Swapping side chains on a minibinder against a DUF892 family protein

The target was a DUF892 family protein from Mucilaginibacter, possibly a single domain of it: METSNNISSLRQLLDEDSSRLISGEVQLKKGILEWMTRDTPFLFQSLMHRYLGKIENHICGLEEFCQEEQLLSLKDFNRIMNAFIEDINKKLSGCTSKQVKAACLYEGIREICYYKISAYQSAAAFAAAVGLNKAGQLFYQAVKDEKAIDEELSRMAEHDINLKTLAPLALAK

The starting binder had 70 residues: MEKIYLGKEYPDLILKFNEKYFDSFTPEQQEKYREFKREYEEQGGPGAEFSDELVRDLEEAIIEADRNER

Folding the sequences together gives this model.
Amino acid sequence: METSNNISSLRQLLDEDSSRLISGEVQLKKGILEWMTRDTPFLFQSLMHRYLGKIENHICGLEEFCQEEQLLSLKDFNRIMNAFIEDINKKLSGCTSKQVKAACLYEGIREICYYKISAYQSAAAFAAAVGLNKAGQLFYQAVKDEKAIDEELSRMAEHDINLKTLAPLALAK
Amino acid sequence: MEKIYLGKEYPDLILKFNEKYFDSFTPEQQEKYREFKREYEEQGGPGAEFSDELVRDLEEAIIEADRNER
């Protein structure tokens, strides 16, 4: 049987990308909850509680978009987010101190934030281009949320890791 | 840039980390934690509200303890 799953319009691209964004956000929520069970600093756990709230809002916004646009059967696994989480967990298994574990998490979660900034910026642009201005505003708010989290992670890394020296800090062996 | 007092949104974290570090706190810090815990329990837990100063002092004590661990 022939499928009609070609991506031949910005709308179809947006639909595909939104499905992957939902999958990614759900995976990230699970990952963050697990990382918060580890011996990690107070500031990390405090920020992750806030980030979980943002992630829930993003999931709700994406689900509303899918419901309003009648895309209720979209389920597409986000391989990119899975790879980020697997990489973080692999590095964490080798970390031997609370500070190095925190640095690993700050680094990895910032990379995830940049990925989501790019993905939501594209989704917002595609939504606007196809006349879905309400969805465009929701996706743009998600961009702002991710930028704010990344900024807070940067500040916490400076405080928790003592990044007061030169930019290419002797962070890692 | 001004410090962030994120624990005000999640007082359960303040309880958790103060319990972890309680024995290493000064008597003054221990008394502030006892005040926080009393208010938390009297207000019925998660919805409790606290002064900005109390939350700030407890968070700073925890952050210092995190840095000094090991």
């Amino acid at each position: 049987m022939e499928t009609s799953n070609n991506i031949s319009s910005l709308r179809q691209l947006l639909d595909e990308d939104s499905s992957r964004l939902i999958s990614g956000e759900v995976q990230l929520k699970k990952g963050i909850l697990e990382w918060m069970t580890r011996d990690t600093p107070f500031l990390f756990q405090s920020l992750m509680h806030r980030y979980l709230g943002k992630i829930e809002n993003h999931i709700c916004g994406l689900e509303e978009f899918c419901q309003e646009e009648q895309l209720l059967s979209l389920k597409d696994f986000n391989r990119i987010m899975n790879a980020f989480i697997e990489d973080i967990n692999k590095k964490l298994s080798g970390c031997t101190s609370k500070q190095v574990k925190a640095a690993c998490l700050y680094e990895g979660i910032r990379e995830i934030c940049y990925y989501k900034i790019s993905a939501y910026q594209s989704a917002a642009a595609f939504a606007a281009a196809v006349g879905l201005n309400k969805a465009g505003q929701l996706f743009y708010q998600a961009v702002k949320d991710e930028k704010a989290i990344d900024e807070e992670l940067s500040r916490m890394a400076e405080h928790d890791i003592n990044l007061k020296t030169l930019a290419p800090l002797a962070l890692a062996k | 840039m001004e410090k962030i007092y994120l624990g005000k949104e999640y007082p359960d974290l303040i309880l958790k980390f103060n319990e972890k570090y309680f024995d290493s706190f000064t008597p003054e810090q221990q008394e502030k934690y006892r005040e926080f815990k009393r208010e938390y329990e009297e207000q019925g837990g998660p919805g409790a509200e606290f002064s900005d100063e109390l939350v700030r002092d407890l968070e700073e004590a925890i952050i210092e303890a995190d840095r000094n661990e090991r």

The site was a mostly helical surface including the target's Pro41, Phe42, Leu43, Gln45 and His49, with Lys98 nearby. The binder faced it with an early loop and its first and third helices. Each step applied swaps to the best design so far, the incumbent. All structures and changes in binding described here were predicted, never measured.

The first step made G7L, Y10N and L13T, which conferred greatly diminished predicted binding. The binder's Tyr10 had rested on the target's His49, and its Leu13 on Phe42 and Gln45, while Gly7 had no lasting contact. The variant could not be placed reliably, perhaps because smaller polar side chains covered those surfaces poorly.

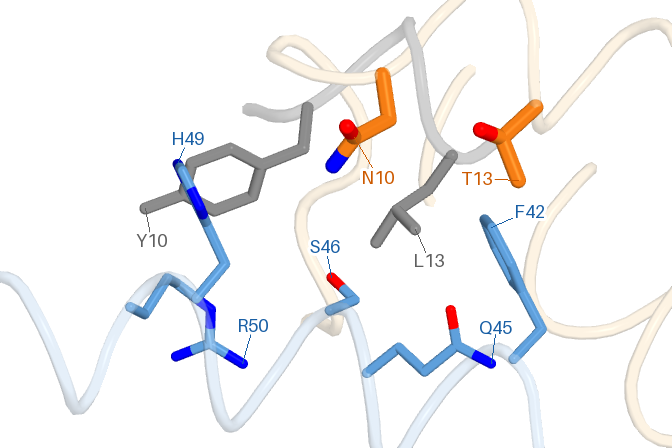
L13T and Y10N near the target's Phe42, Gln45 and His49, with old side chains gray, new ones orange and target residues blue. Each close-up shows one of several predicted models, with close polar atoms joined by dashes; the text counts only contacts that most of the models share.

Next came L13Q and E69Y, and the computed verdict was much worse binding. These swaps put an amide where leucine had met the target's Phe42, and removed the charge that paired with its Lys98. Either could have hurt, and no dependable pose emerged to distinguish them.

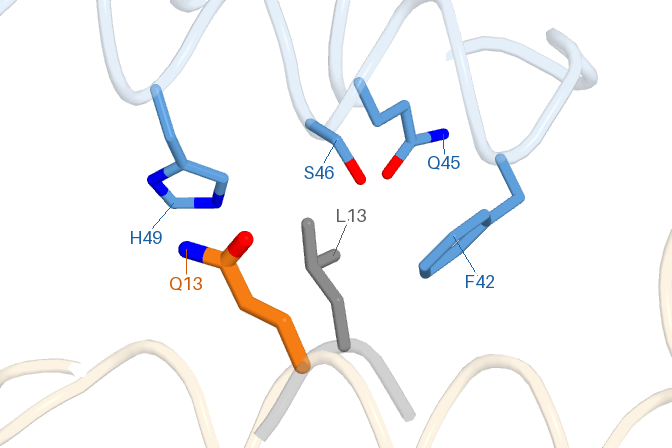
L13Q, overlaid on the earlier pose, near the target's Phe42, Gln45 and His49.

The N18A and D66E variant was predicted to be a better binder than the incumbent. Binder position 18 made no stable contact either way. Asp66 had touched the target's Pro41 and hydrogen-bonded to the Phe42 backbone. Glu66 kept both contacts, packed against Phe42 and formed a salt bridge with Lys98. Its extra methylene plausibly supplied the reach, though it was not tested alone. Both swaps were kept.

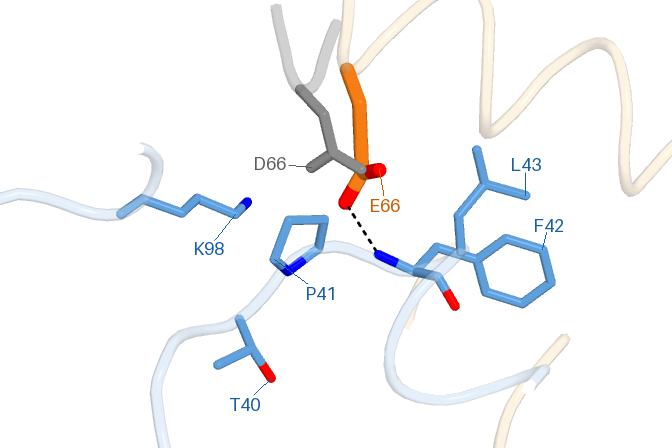
D66E with the target's Pro41, Phe42 and Lys98.

Judged against this new incumbent, L13P and I63V improved modelled binding. Pro13 retained leucine's contacts with the target's Phe42 and Gln45 and added His49, while Val63, like isoleucine, met Phe42 and Leu43. The binder shifted: its Tyr10 left Ser46 for Leu33, Asp12 reached His49, and Lys16 bonded to the Met36 backbone, although Lys20 lost a salt bridge to Asp39. Compact nonpolar side chains may have allowed a snugger fit. This pair was also carried forward.

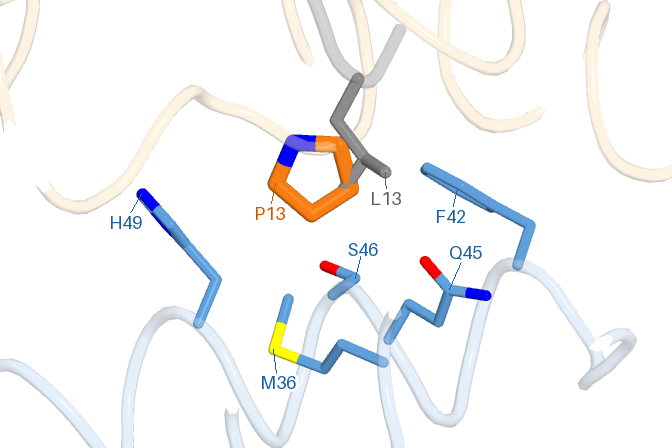
L13P with the target's Phe42, Gln45 and His49.

With E9D and V63A, predicted binding worsened. Asp9 escaped Glu9's proximity to the like-charged Glu56 of the target. Ala63, however, held Leu43 but lost Phe42, suggesting that a methyl group was too short to span both, even though the binder's Glu66 picked up contact with that ring.

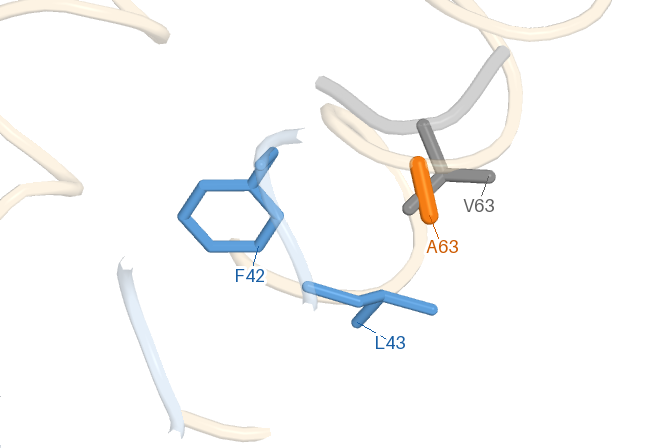
V63A beside the target's Phe42 and Leu43.

The F17H and R70N variant was a weaker binder than the incumbent in the model. Phe17 had covered the target's Pro41, Phe42 and Gln45, whereas the smaller, more polar histidine met only Phe42. Binder position 70 had no persistent contact before or after. The pose moved, and Lys16 lost its hydrogen bonds; new contacts elsewhere, including a salt bridge to the target's Glu152, apparently did not compensate.

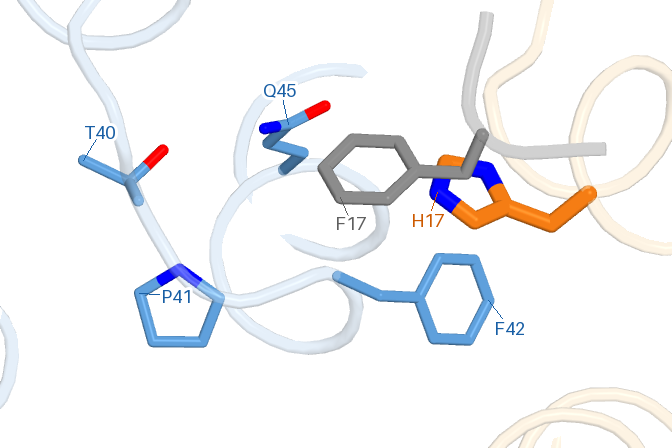
F17H with the target's Pro41, Phe42 and Gln45.

Swapping in E9V and K16L diminished predicted binding. Valine removed the like charge near the target's Glu56, but leucine could not donate the hydrogen bonds Lys16 had made to Gln45 and the Met36 backbone. The binder slid, gaining a salt bridge to Arg50 while loosening its hold on Pro41 and Phe42.

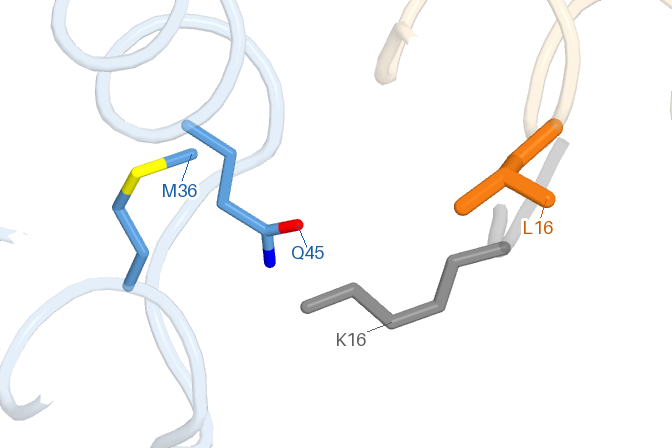
K16L near the target's Met36 and Gln45.

For D12E and E59Q, the computed verdict was far worse binding. Glu12 only grazed the target's His49, against which Asp12 had packed, while Gln59 still lay on Phe42. The pose changed, pulling the binder's Tyr10 off Leu33 and Pro13 off Gln45. Two conservative swaps had seemingly unseated the loop, though the contacts did not reveal how.

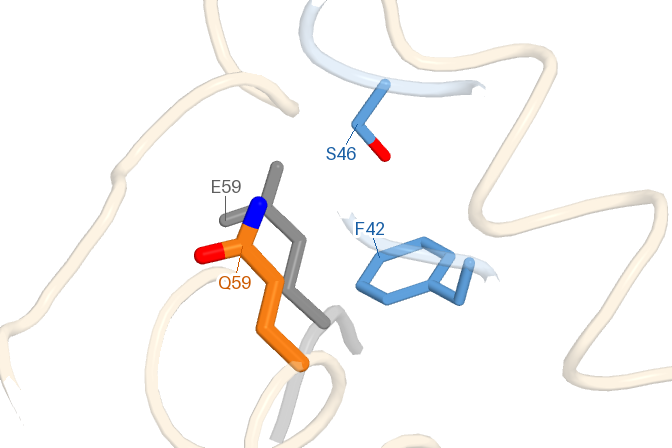
E59Q with the target's Phe42 and Ser46.

The variant carrying P11S, I14E and E66M was expected to bind much more weakly than the incumbent, and its placement was uncertain. Pro11 had only brushed the target's His49, but may have stiffened the loop. A charge replaced Ile14 against Phe42, and methionine lacked the carboxylate with which Glu66 could bond to that residue's backbone. Any of these might have contributed.

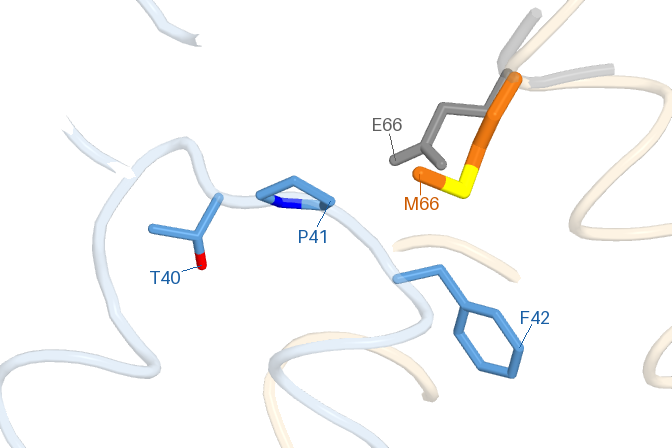
E66M, overlaid on the earlier pose, near the target's Pro41 and Phe42.

Together, E9S, I62A and V63L sharply reduced predicted binding and left no trustworthy pose. Serine removed the charge near the target's Glu56, while the other swaps reshaped the binder's packing around Phe42. Alanine probably left a gap at 62, and leucine, branching farther out than valine or isoleucine, may have fitted poorly at 63.

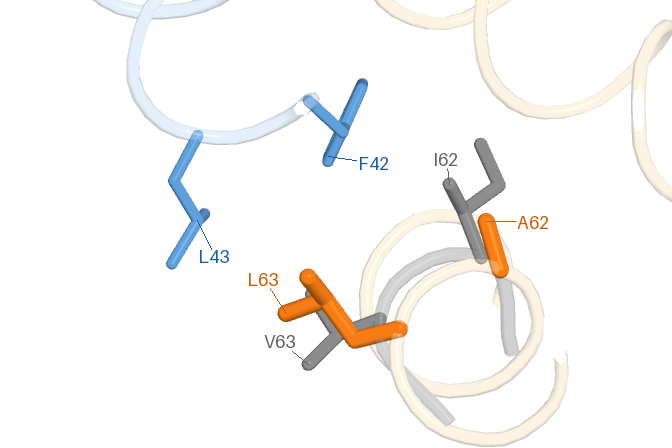
V63L and I62A, overlaid on the earlier pose, beside the target's Phe42 and Leu43.

Modelled binding worsened with D12E and K16V. Glu12 again only skimmed the target's His49, and Val16 made neither of lysine's hydrogen bonds. As the binder shifted, its Val63 left Phe42. The result was consistent with position 16 needing a long hydrogen-bond donor, although the swap at 12 clouded that reading.

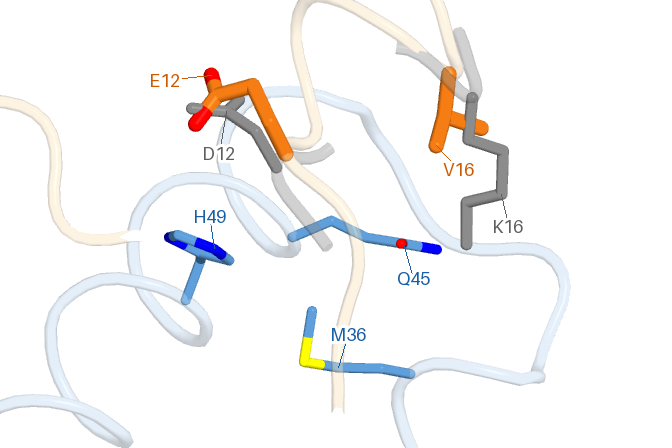
K16V and D12E near the target's Met36, Gln45 and His49.

The P11E, I14T and K16R variant was predicted to bind less well than the incumbent. Binder position 11 remained marginal at the target's His49, and Thr14 still touched Phe42, though with less nonpolar surface to offer. Arg16 kept the bond to Gln45 but missed the Met36 backbone, hinting that a donor's shape mattered too.

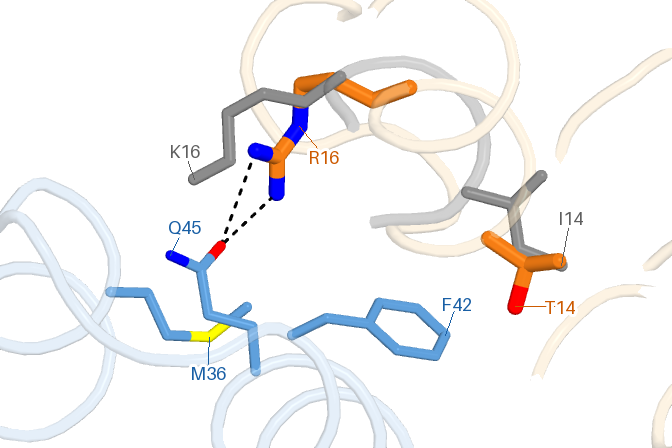
K16R and I14T with the target's Met36, Phe42 and Gln45.

Against the incumbent, Y10F and D12E brought a large fall in computed binding. Tyr10 had packed against the target's Leu33 and Leu52 and bonded through its backbone to His49. In the shifted pose, neither Phe10 nor Glu12 held any lasting contact, although the binder's Glu69 paired with Lys98. The tyrosine hydroxyl may have helped seat the loop, but D12E had appeared in other losing variants and could have been responsible.

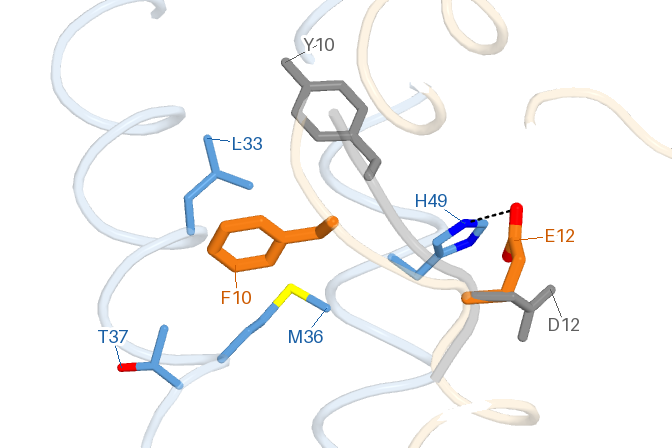
Y10F and D12E near the target's Leu33 and His49, with the old binder overlaid on the new pose.

For P46N, E49V and D52P, the predicted verdict was improved binding. None of these binder positions made steady contact with the target before or after, and the only gain was the binder's Leu6 meeting the target's Gly53. Proline at the start of the third helix might have steadied the fold, but the contacts did not really explain the result. All three swaps were kept.

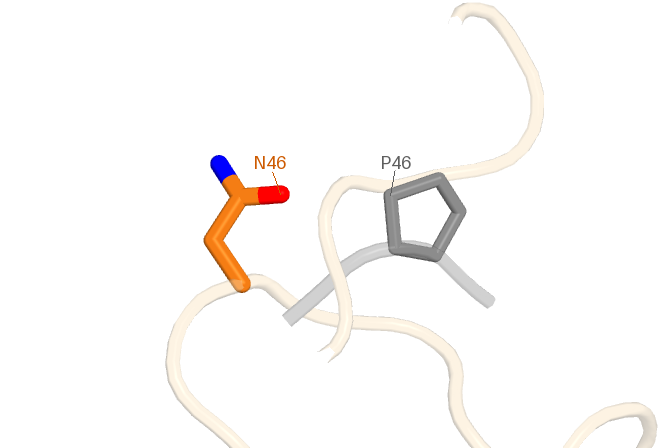
P46N, with the old binder overlaid on the new pose and no target residue near enough to show.

The P11M and S51P variant was a far poorer binder than the incumbent in the model. Met11 lost proline's faint touch on the target's His49, and binder position 51 stayed out of contact. The pose shifted, taking Leu6 off His49 and Gly53, and Tyr10 from Leu33 to Arg50. Altered flexibility in either binder loop was a possible cause.

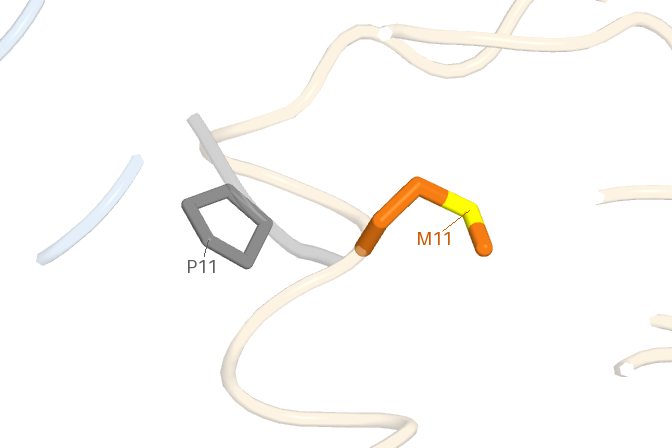
P11M, with the old binder overlaid on the new pose and no target residue within drawing range.

The best design therefore carried L13P, N18A, P46N, E49V, D52P, I63V and D66E. It had a confidently modelled interface and was predicted to bind far better than the starting design: MEKIYLGKEYPDPILKFAEKYFDSFTPEQQEKYREFKREYEEQGGNGAVFSPELVRDLEEAIVEAERNER

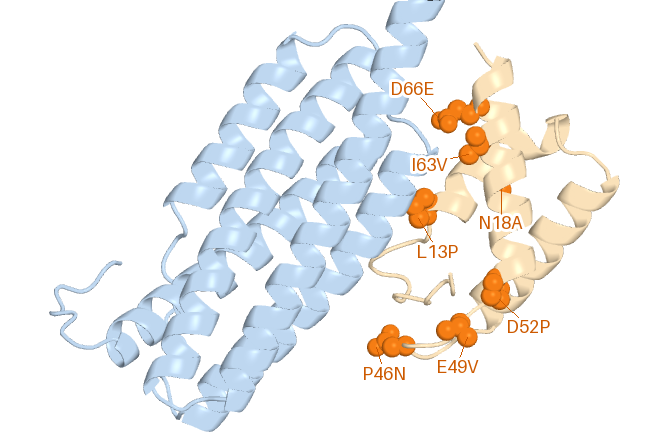
The final complex, with the target pale blue, the binder pale orange and side chains changed from the start as orange spheres.

The predictions favored a close, mostly nonpolar collar around the target's Phe42, built from the binder's Pro13, Ile14, Phe17, Ile62 and Val63, with Val63 also covering Leu43. Polar side chains lined its edge: Lys16 bonded to Gln45 and the Met36 backbone, Glu59 to Ser46, and Glu66 to the Phe42 backbone and Lys98. In the binder's loop, Leu6 and Asp12 met the target's His49, while Tyr10 packed on Leu33 and Leu52 and, in the final model, hydrogen-bonded to Lys29 and Glu56.

Because swaps always came in groups, the case for any single one remained an inference. The predictions nonetheless argued against polar replacements at binder positions 13, 14 and 17, alanine at 62 or 63, leucine at 63, lengthening Asp12, and replacing Tyr10, Pro11 or Lys16. They favored modest adjustments of size and reach that preserved both the packing around Phe42 and the hydrogen bonds beside it.